Interviewer: The target is an SCP2 domain-containing protein from Pseudomonadota: MAELGDITAIMAANEAFVPGRRIKFDFGADGVILLDGVAATVTNADEAAETTLKMTLDNFKALAKGKLNPTMAFMTGKIKLEGDMALAMQLQAVTAKIKL

The starting binder is a nanobody: DVQLVESGGGLVQPGGSLRLSCAASGFTGEVLAMGWFRQAPGKEREFIGAIVLGNGKPYYAVSEKGRFTISRDNSKNTLYLQMNSLRPEDTAVYYCAALVLLTEGGTLEAKRYWGQGTLVTVSS

Where do they meet?

Designer: Every structure and binding effect here is predicted, and none is measured. Numbering runs sequentially along each chain. The binder's CDR2 and framework F47 lie against target N69, T71, M72 and T76. CDR3 covers target F74, M75, M85 and A86.

Interviewer: Each mutant is compared with its parent, the best binder so far. Binder Y59 rests on target N69 and M72, A98 grazes M75, and L101 grazes M85 and M89. Could Y59->P, A98->V and L101->F give a tighter hold?

Designer: No, the predicted hold is looser. The mutant has no reliable placement on the target, so contacts cannot say which mutation is responsible.

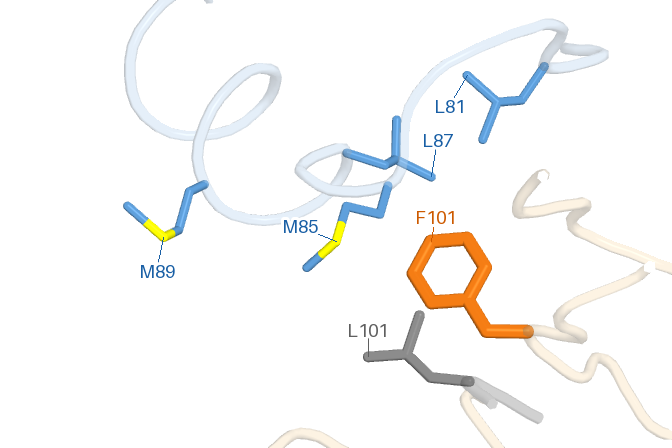
L101->F near target L81, M85, L87 and M89, with the old side chain gray, the new one orange and target residues blue. Here and below, any dashes link polar atoms that lie close in one sampled model; the text follows the consensus of the predictions, so the two can differ.

Interviewer: Binder L99 sits against target F74 and M75, and E109 brushes M85. Is L99->F with E109->R and Y59->A a gain-of-affinity combination?

Designer: No, computed affinity falls sharply, and the binding geometry is uncertain. Losing the tyrosine's contact with target N69 and M72 may contribute, but that mutation is not isolated.

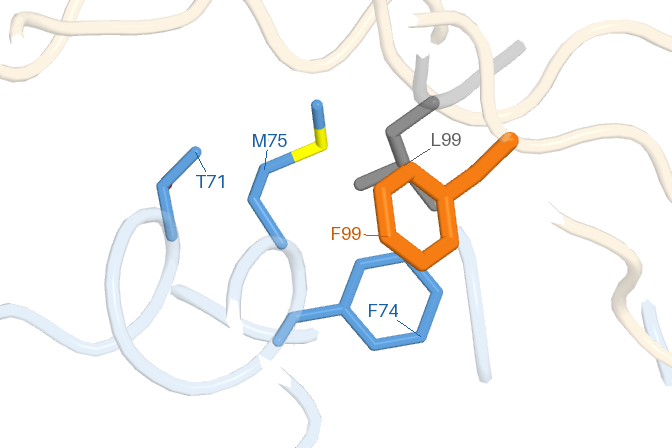
L99->F beside target T71, F74 and M75.

Interviewer: Binder A110 contacts target M85. Before I order A110->Y, does it hurt binding?

Designer: Yes, predicted binding suffers. No dependable complex emerges, so I can only suggest that tyrosine is too bulky here.

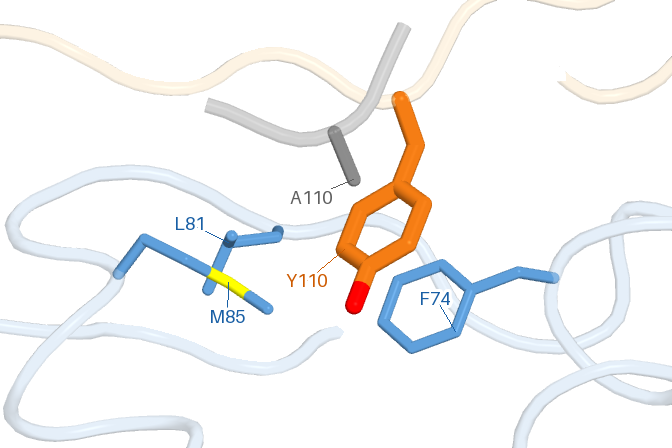
A110->Y beside target F74, L81 and M85.

Interviewer: Binder V52 touches target T71 and M72, while L108 touches A86 and makes a backbone-to-backbone hydrogen bond with M85. Could V52->I, L108->Y and Y59->P tighten the hold?

Designer: No, the modelled hold loosens, with no clear docking position. Proline at 59 removes an aromatic contact and restricts the backbone, though any of the three could be responsible.

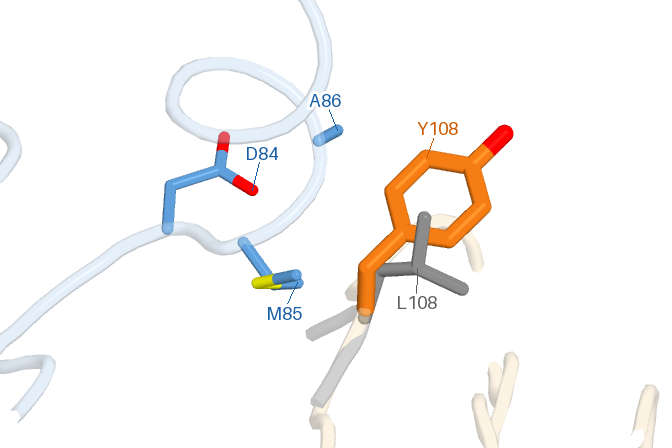
L108->Y, overlaid on the parent's pose, beside target D84, M85 and A86.

Interviewer: Take that same valine, against target T71 and M72. Is V52->D a gain-of-affinity mutation?

Designer: Yes, predicted affinity improves, and this becomes the parent. D52 stays against target T71 and hydrogen-bonds to N69. Binder A50 gains contact with target M75, while F47 loses M72. The likely benefit is that a carboxylate can accept a hydrogen bond from asparagine, which valine's side chain cannot.

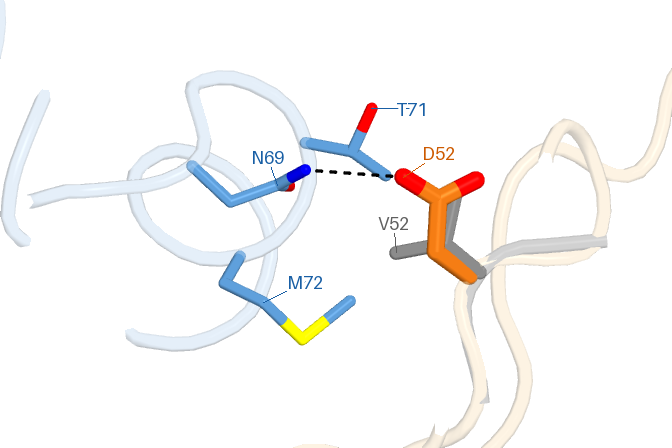
V52->D with target N69, T71 and M72.

Interviewer: Binder N55 only skims target N69. Does N55->H hurt binding?

Designer: Yes, predicted binding suffers badly, and the complex is poorly defined. Such a faint contact doesn't explain the loss. Asparagine may support a CDR2 turn that histidine suits less well.

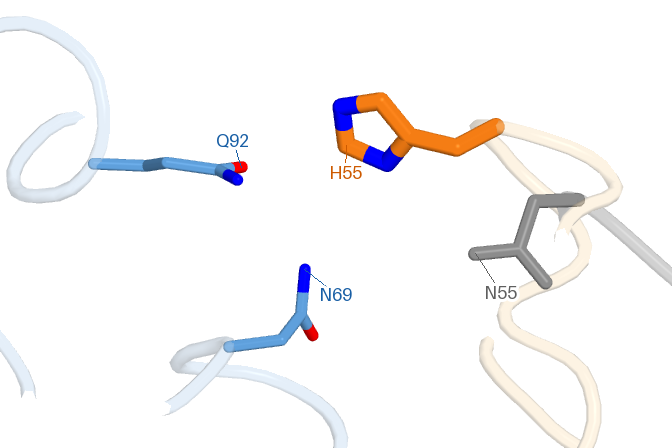
N55->H near target N69 and Q92.

Interviewer: Binder R112 lies on target M75 and hydrogen-bonds to its backbone. L99 covers target F74 and M75, and A98 grazes M75. Could A98->I, L99->G and R112->I tighten the hold?

Designer: No, the expected hold is far looser. I112 meets target F74 and M75 but makes no hydrogen bond, and I98 and G99 hardly reach M75. Binder A50 also loses target M75, and L108 loses its bond to M85. Stripping away both leucine's nonpolar surface and arginine's hydrogen bond plausibly unseats CDR3.

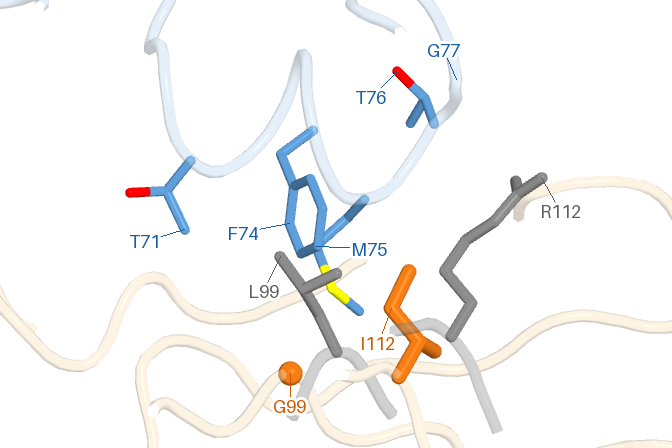
R112->I and L99->G with target T71, F74, M75, T76 and G77.

Interviewer: In this parent, Y59 hydrogen-bonds to target N69 and rests on N69 and M72, while E109 brushes M85. Do Y59->F and E109->R raise affinity?

Designer: No, they reduce predicted affinity. F59 keeps target M72 but loses N69, R109 still only brushes M85, and binder A50 loses target M75. I suspect the missing tyrosine hydroxyl, although the two mutations aren't separated.

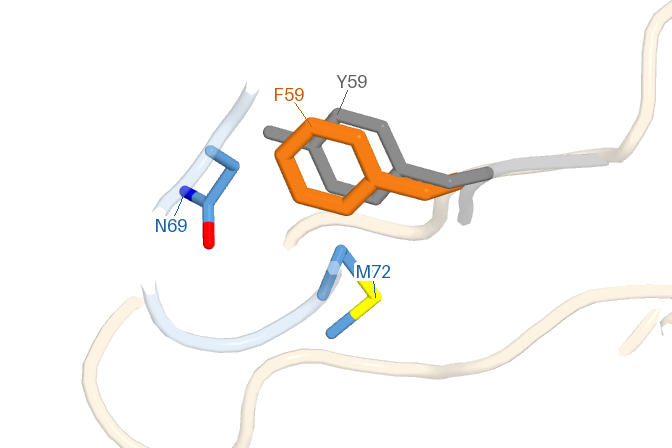
Y59->F with target N69 and M72.

Interviewer: Binder E30, in CDR1, has no consistent target contact. Before E30->R goes on the order sheet, does it hurt binding?

Designer: No, it's predicted to be essentially neutral. Arginine finds no lasting partner either, which probably explains why. The parent stays.

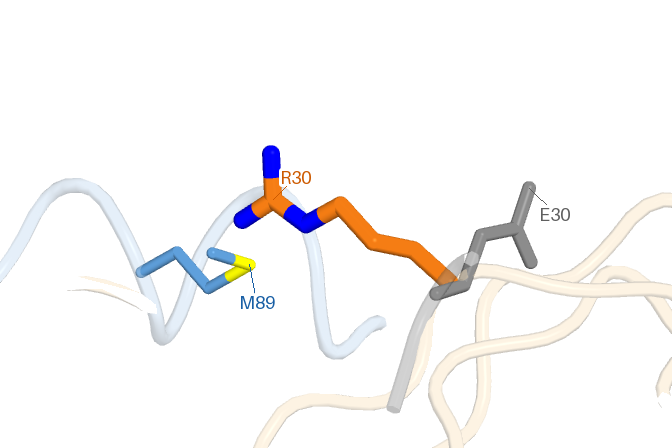
E30->R with target M89.

Interviewer: In CDR3, T103 also lacks a steady contact, and T107 just reaches target G83. Could T103->R and T107->R, together with E30->R, give a tighter hold?

Designer: Yes, the computed hold is tighter, and all three enter the parent. R107 lies against target G83 and D84, and binder L108 gains a backbone hydrogen bond to D84. R30 and R103 remain unengaged. A long, positive side chain beside an aspartate is a plausible explanation, but overall charge could matter too.

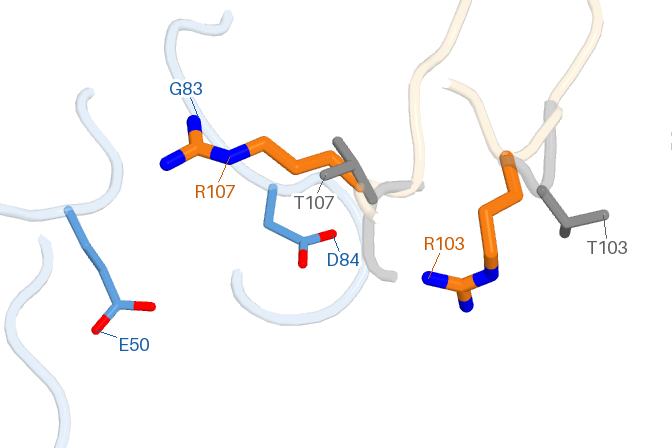
T107->R and T103->R with target E50, G83 and D84.

Interviewer: Binder E109 and A110 now both make only glancing contact with target M85. Are E109->I and A110->P a gain-of-affinity pair?

Designer: Yes, modelled affinity improves, and both carry forward. P110 nestles against target F74, L81 and M85, while I109 merely skims G83. Binder L108 gives up some packing against target M85. Proline's compact ring may fit this hydrophobic patch where tyrosine seemed too large, and may stiffen the loop, though I109 could share the credit.

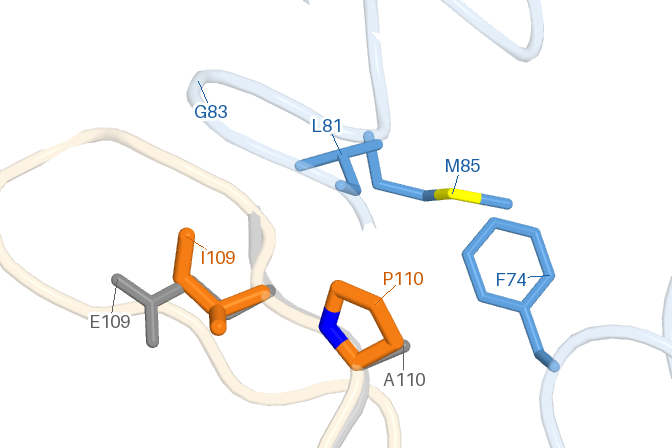
A110->P and E109->I with target F74, L81, G83 and M85.

Interviewer: Binder A50 sits on target M72 and M75, L108 bonds to D84 and M85 and touches A86, and R112 bonds to M75. Do A50->D, L108->I and R112->S hurt binding?

Designer: Yes, the predicted loss is large. I108 keeps the backbone bonds, but S112 loses arginine's bond and D50 only grazes target N69, T71 and M72. Binder D52 lets go of target N69 and T71, and F47 of T76, while binder A33 and F37 pick up contacts. A charge beside the methionines may displace CDR2, and serine is probably too short to replace arginine.

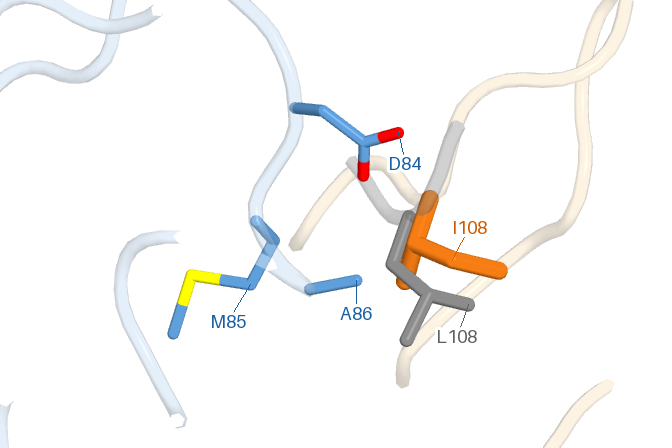
L108->I with target D84, M85 and A86.

Interviewer: Binder A50 and Y59 share target M72, and L108 lies along D84 to A86. Could A50->W, Y59->A and L108->Q tighten the hold?

Designer: No, the modelled hold is much looser. Q108 preserves leucine's contacts. W50 presses on target N69, T71 and M72, but binder A59 has no stable contact and D52 loses its partners. New framework contacts from F37 and F47 don't compensate. Tryptophan may crowd out D52 just as the tyrosine's support disappears.

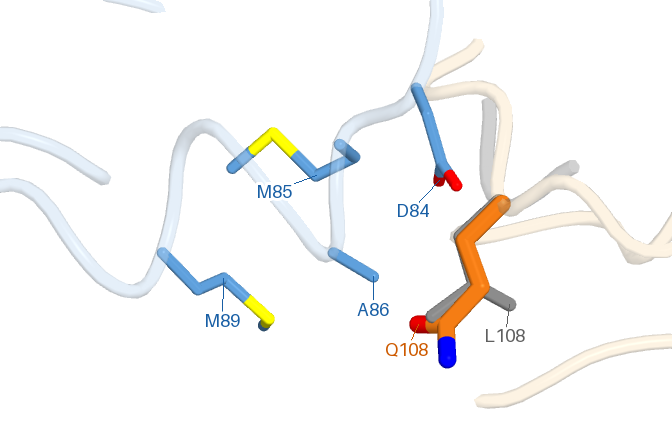
L108->Q with target D84, M85, A86 and M89.

Interviewer: Binder L101 now rests on target M85. Is L101->Y a gain-of-affinity mutation?

Designer: No, it lowers computed affinity. Y101 reaches both M85 and M89 on the target, but binder L108 loses target A86. The larger ring may nudge the loop aside, so touching another residue need not help.

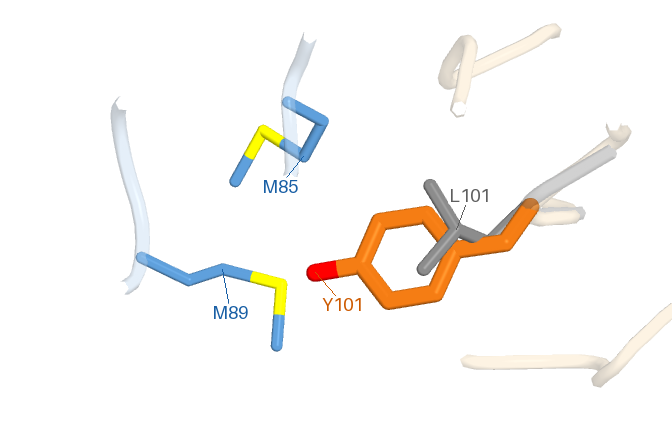
L101->Y with target M85 and M89.

Interviewer: Binder A97 and A98 scarcely reach target M75, and L108 has its bonds to D84 and M85. Before I order A97->L, A98->W and L108->F, do they hurt binding?

Designer: Yes, binding is expected to suffer. F108 retains leucine's contacts, and W98 has no steady partner. Binder L97 and A33 now meet target M75, while binder F37 and A50 lose it. Extra bulk at the base of CDR3 may disturb the fit around that methionine.

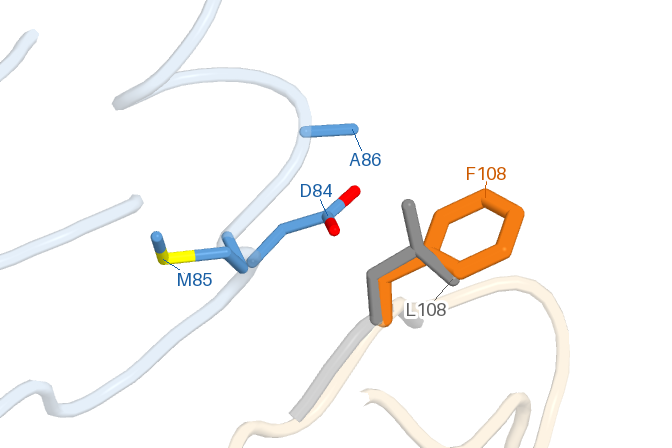
L108->F with target D84, M85 and A86.

Interviewer: Binder P110 sits on target F74, L81 and M85, between the hydrogen-bonding L108 and R112 of CDR3. Could L108->F, P110->W and R112->T give a tighter hold?

Designer: No, the predicted hold is far looser. W110 contacts target F74 and M85 but not L81, F108 loses the backbone bonds, and T112 disengages. Binder A50 loses target M75, and L99 loses F74. Since F108 keeps those bonds in the previous mutant, I suspect tryptophan's bulk, the missing arginine, or both.

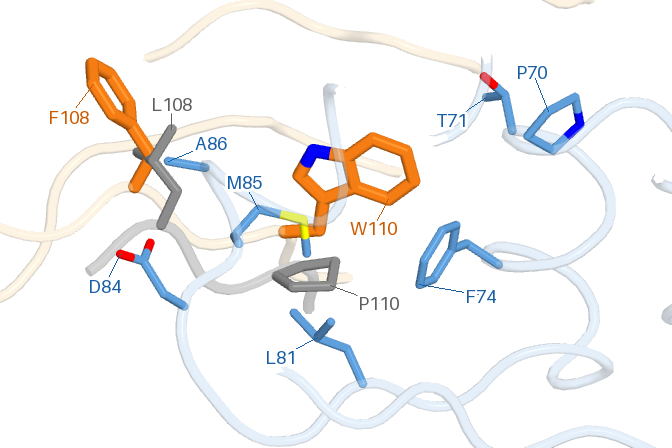
P110->W and L108->F amid target residues including F74, L81, D84, M85 and A86.

Interviewer: Binder R107 lies against target G83 and D84. Does R107->K raise affinity?

Designer: No, predicted affinity is about unchanged, so the parent stays. K107 keeps target D84 but not G83, suggesting that either long, positive side chain serves.

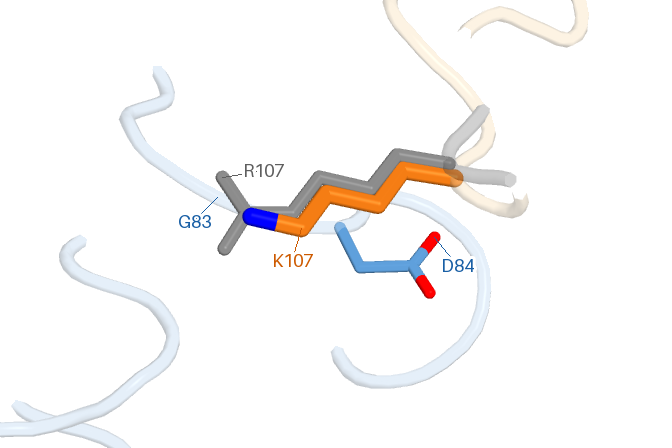
R107->K with target G83 and D84.

Interviewer: Which design comes out best overall?

Designer: The one carrying E30->R, V52->D, T103->R, T107->R, E109->I and A110->P. It has a confidently modelled interface and is predicted to bind far better than the starting nanobody: DVQLVESGGGLVQPGGSLRLSCAASGFTGRVLAMGWFRQAPGKEREFIGAIDLGNGKPYYAVSEKGRFTISRDNSKNTLYLQMNSLRPEDTAVYYCAALVLLREGGRLIPKRYWGQGTLVTVSS

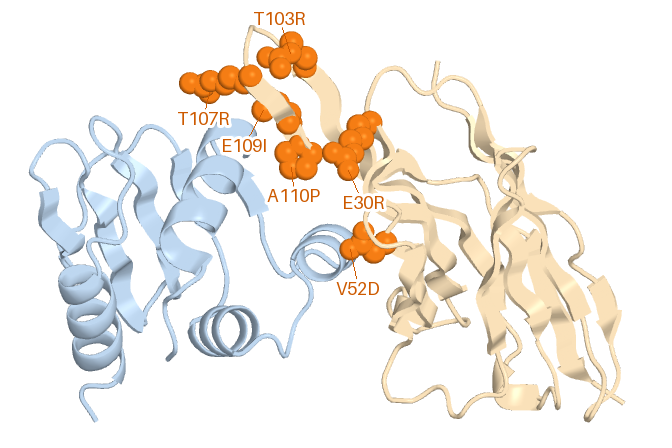
The final complex, with the target pale blue, the binder pale orange and side chains that differ from the start as orange spheres.

Interviewer: What does this target want from a binder?

Designer: The predictions favor modestly sized nonpolar side chains on its methionine-rich surface. That means binder A50 against target M72 and M75, L99 against F74 and M75, L101 against M85, and P110 against F74, L81 and M85. Framework F37 and F47 add contacts with target M75 and T76.

Around that surface they favor polar partners: binder D52 and Y59 hydrogen-bonding to target N69, binder R112 reaching the backbone of target M75, and arginine or lysine at 107 beside target D84. Binder L108 bonds to target D84 and M85 through its backbone, so loop placement seems to matter more there than the side chain.

They disfavor histidine at binder position 55 and tyrosine at 101 or 110. Less certainly, because those mutations come in groups, they argue against charge or bulk at 50, large residues at 97 and 98, and trimming Y59, L99 or R112.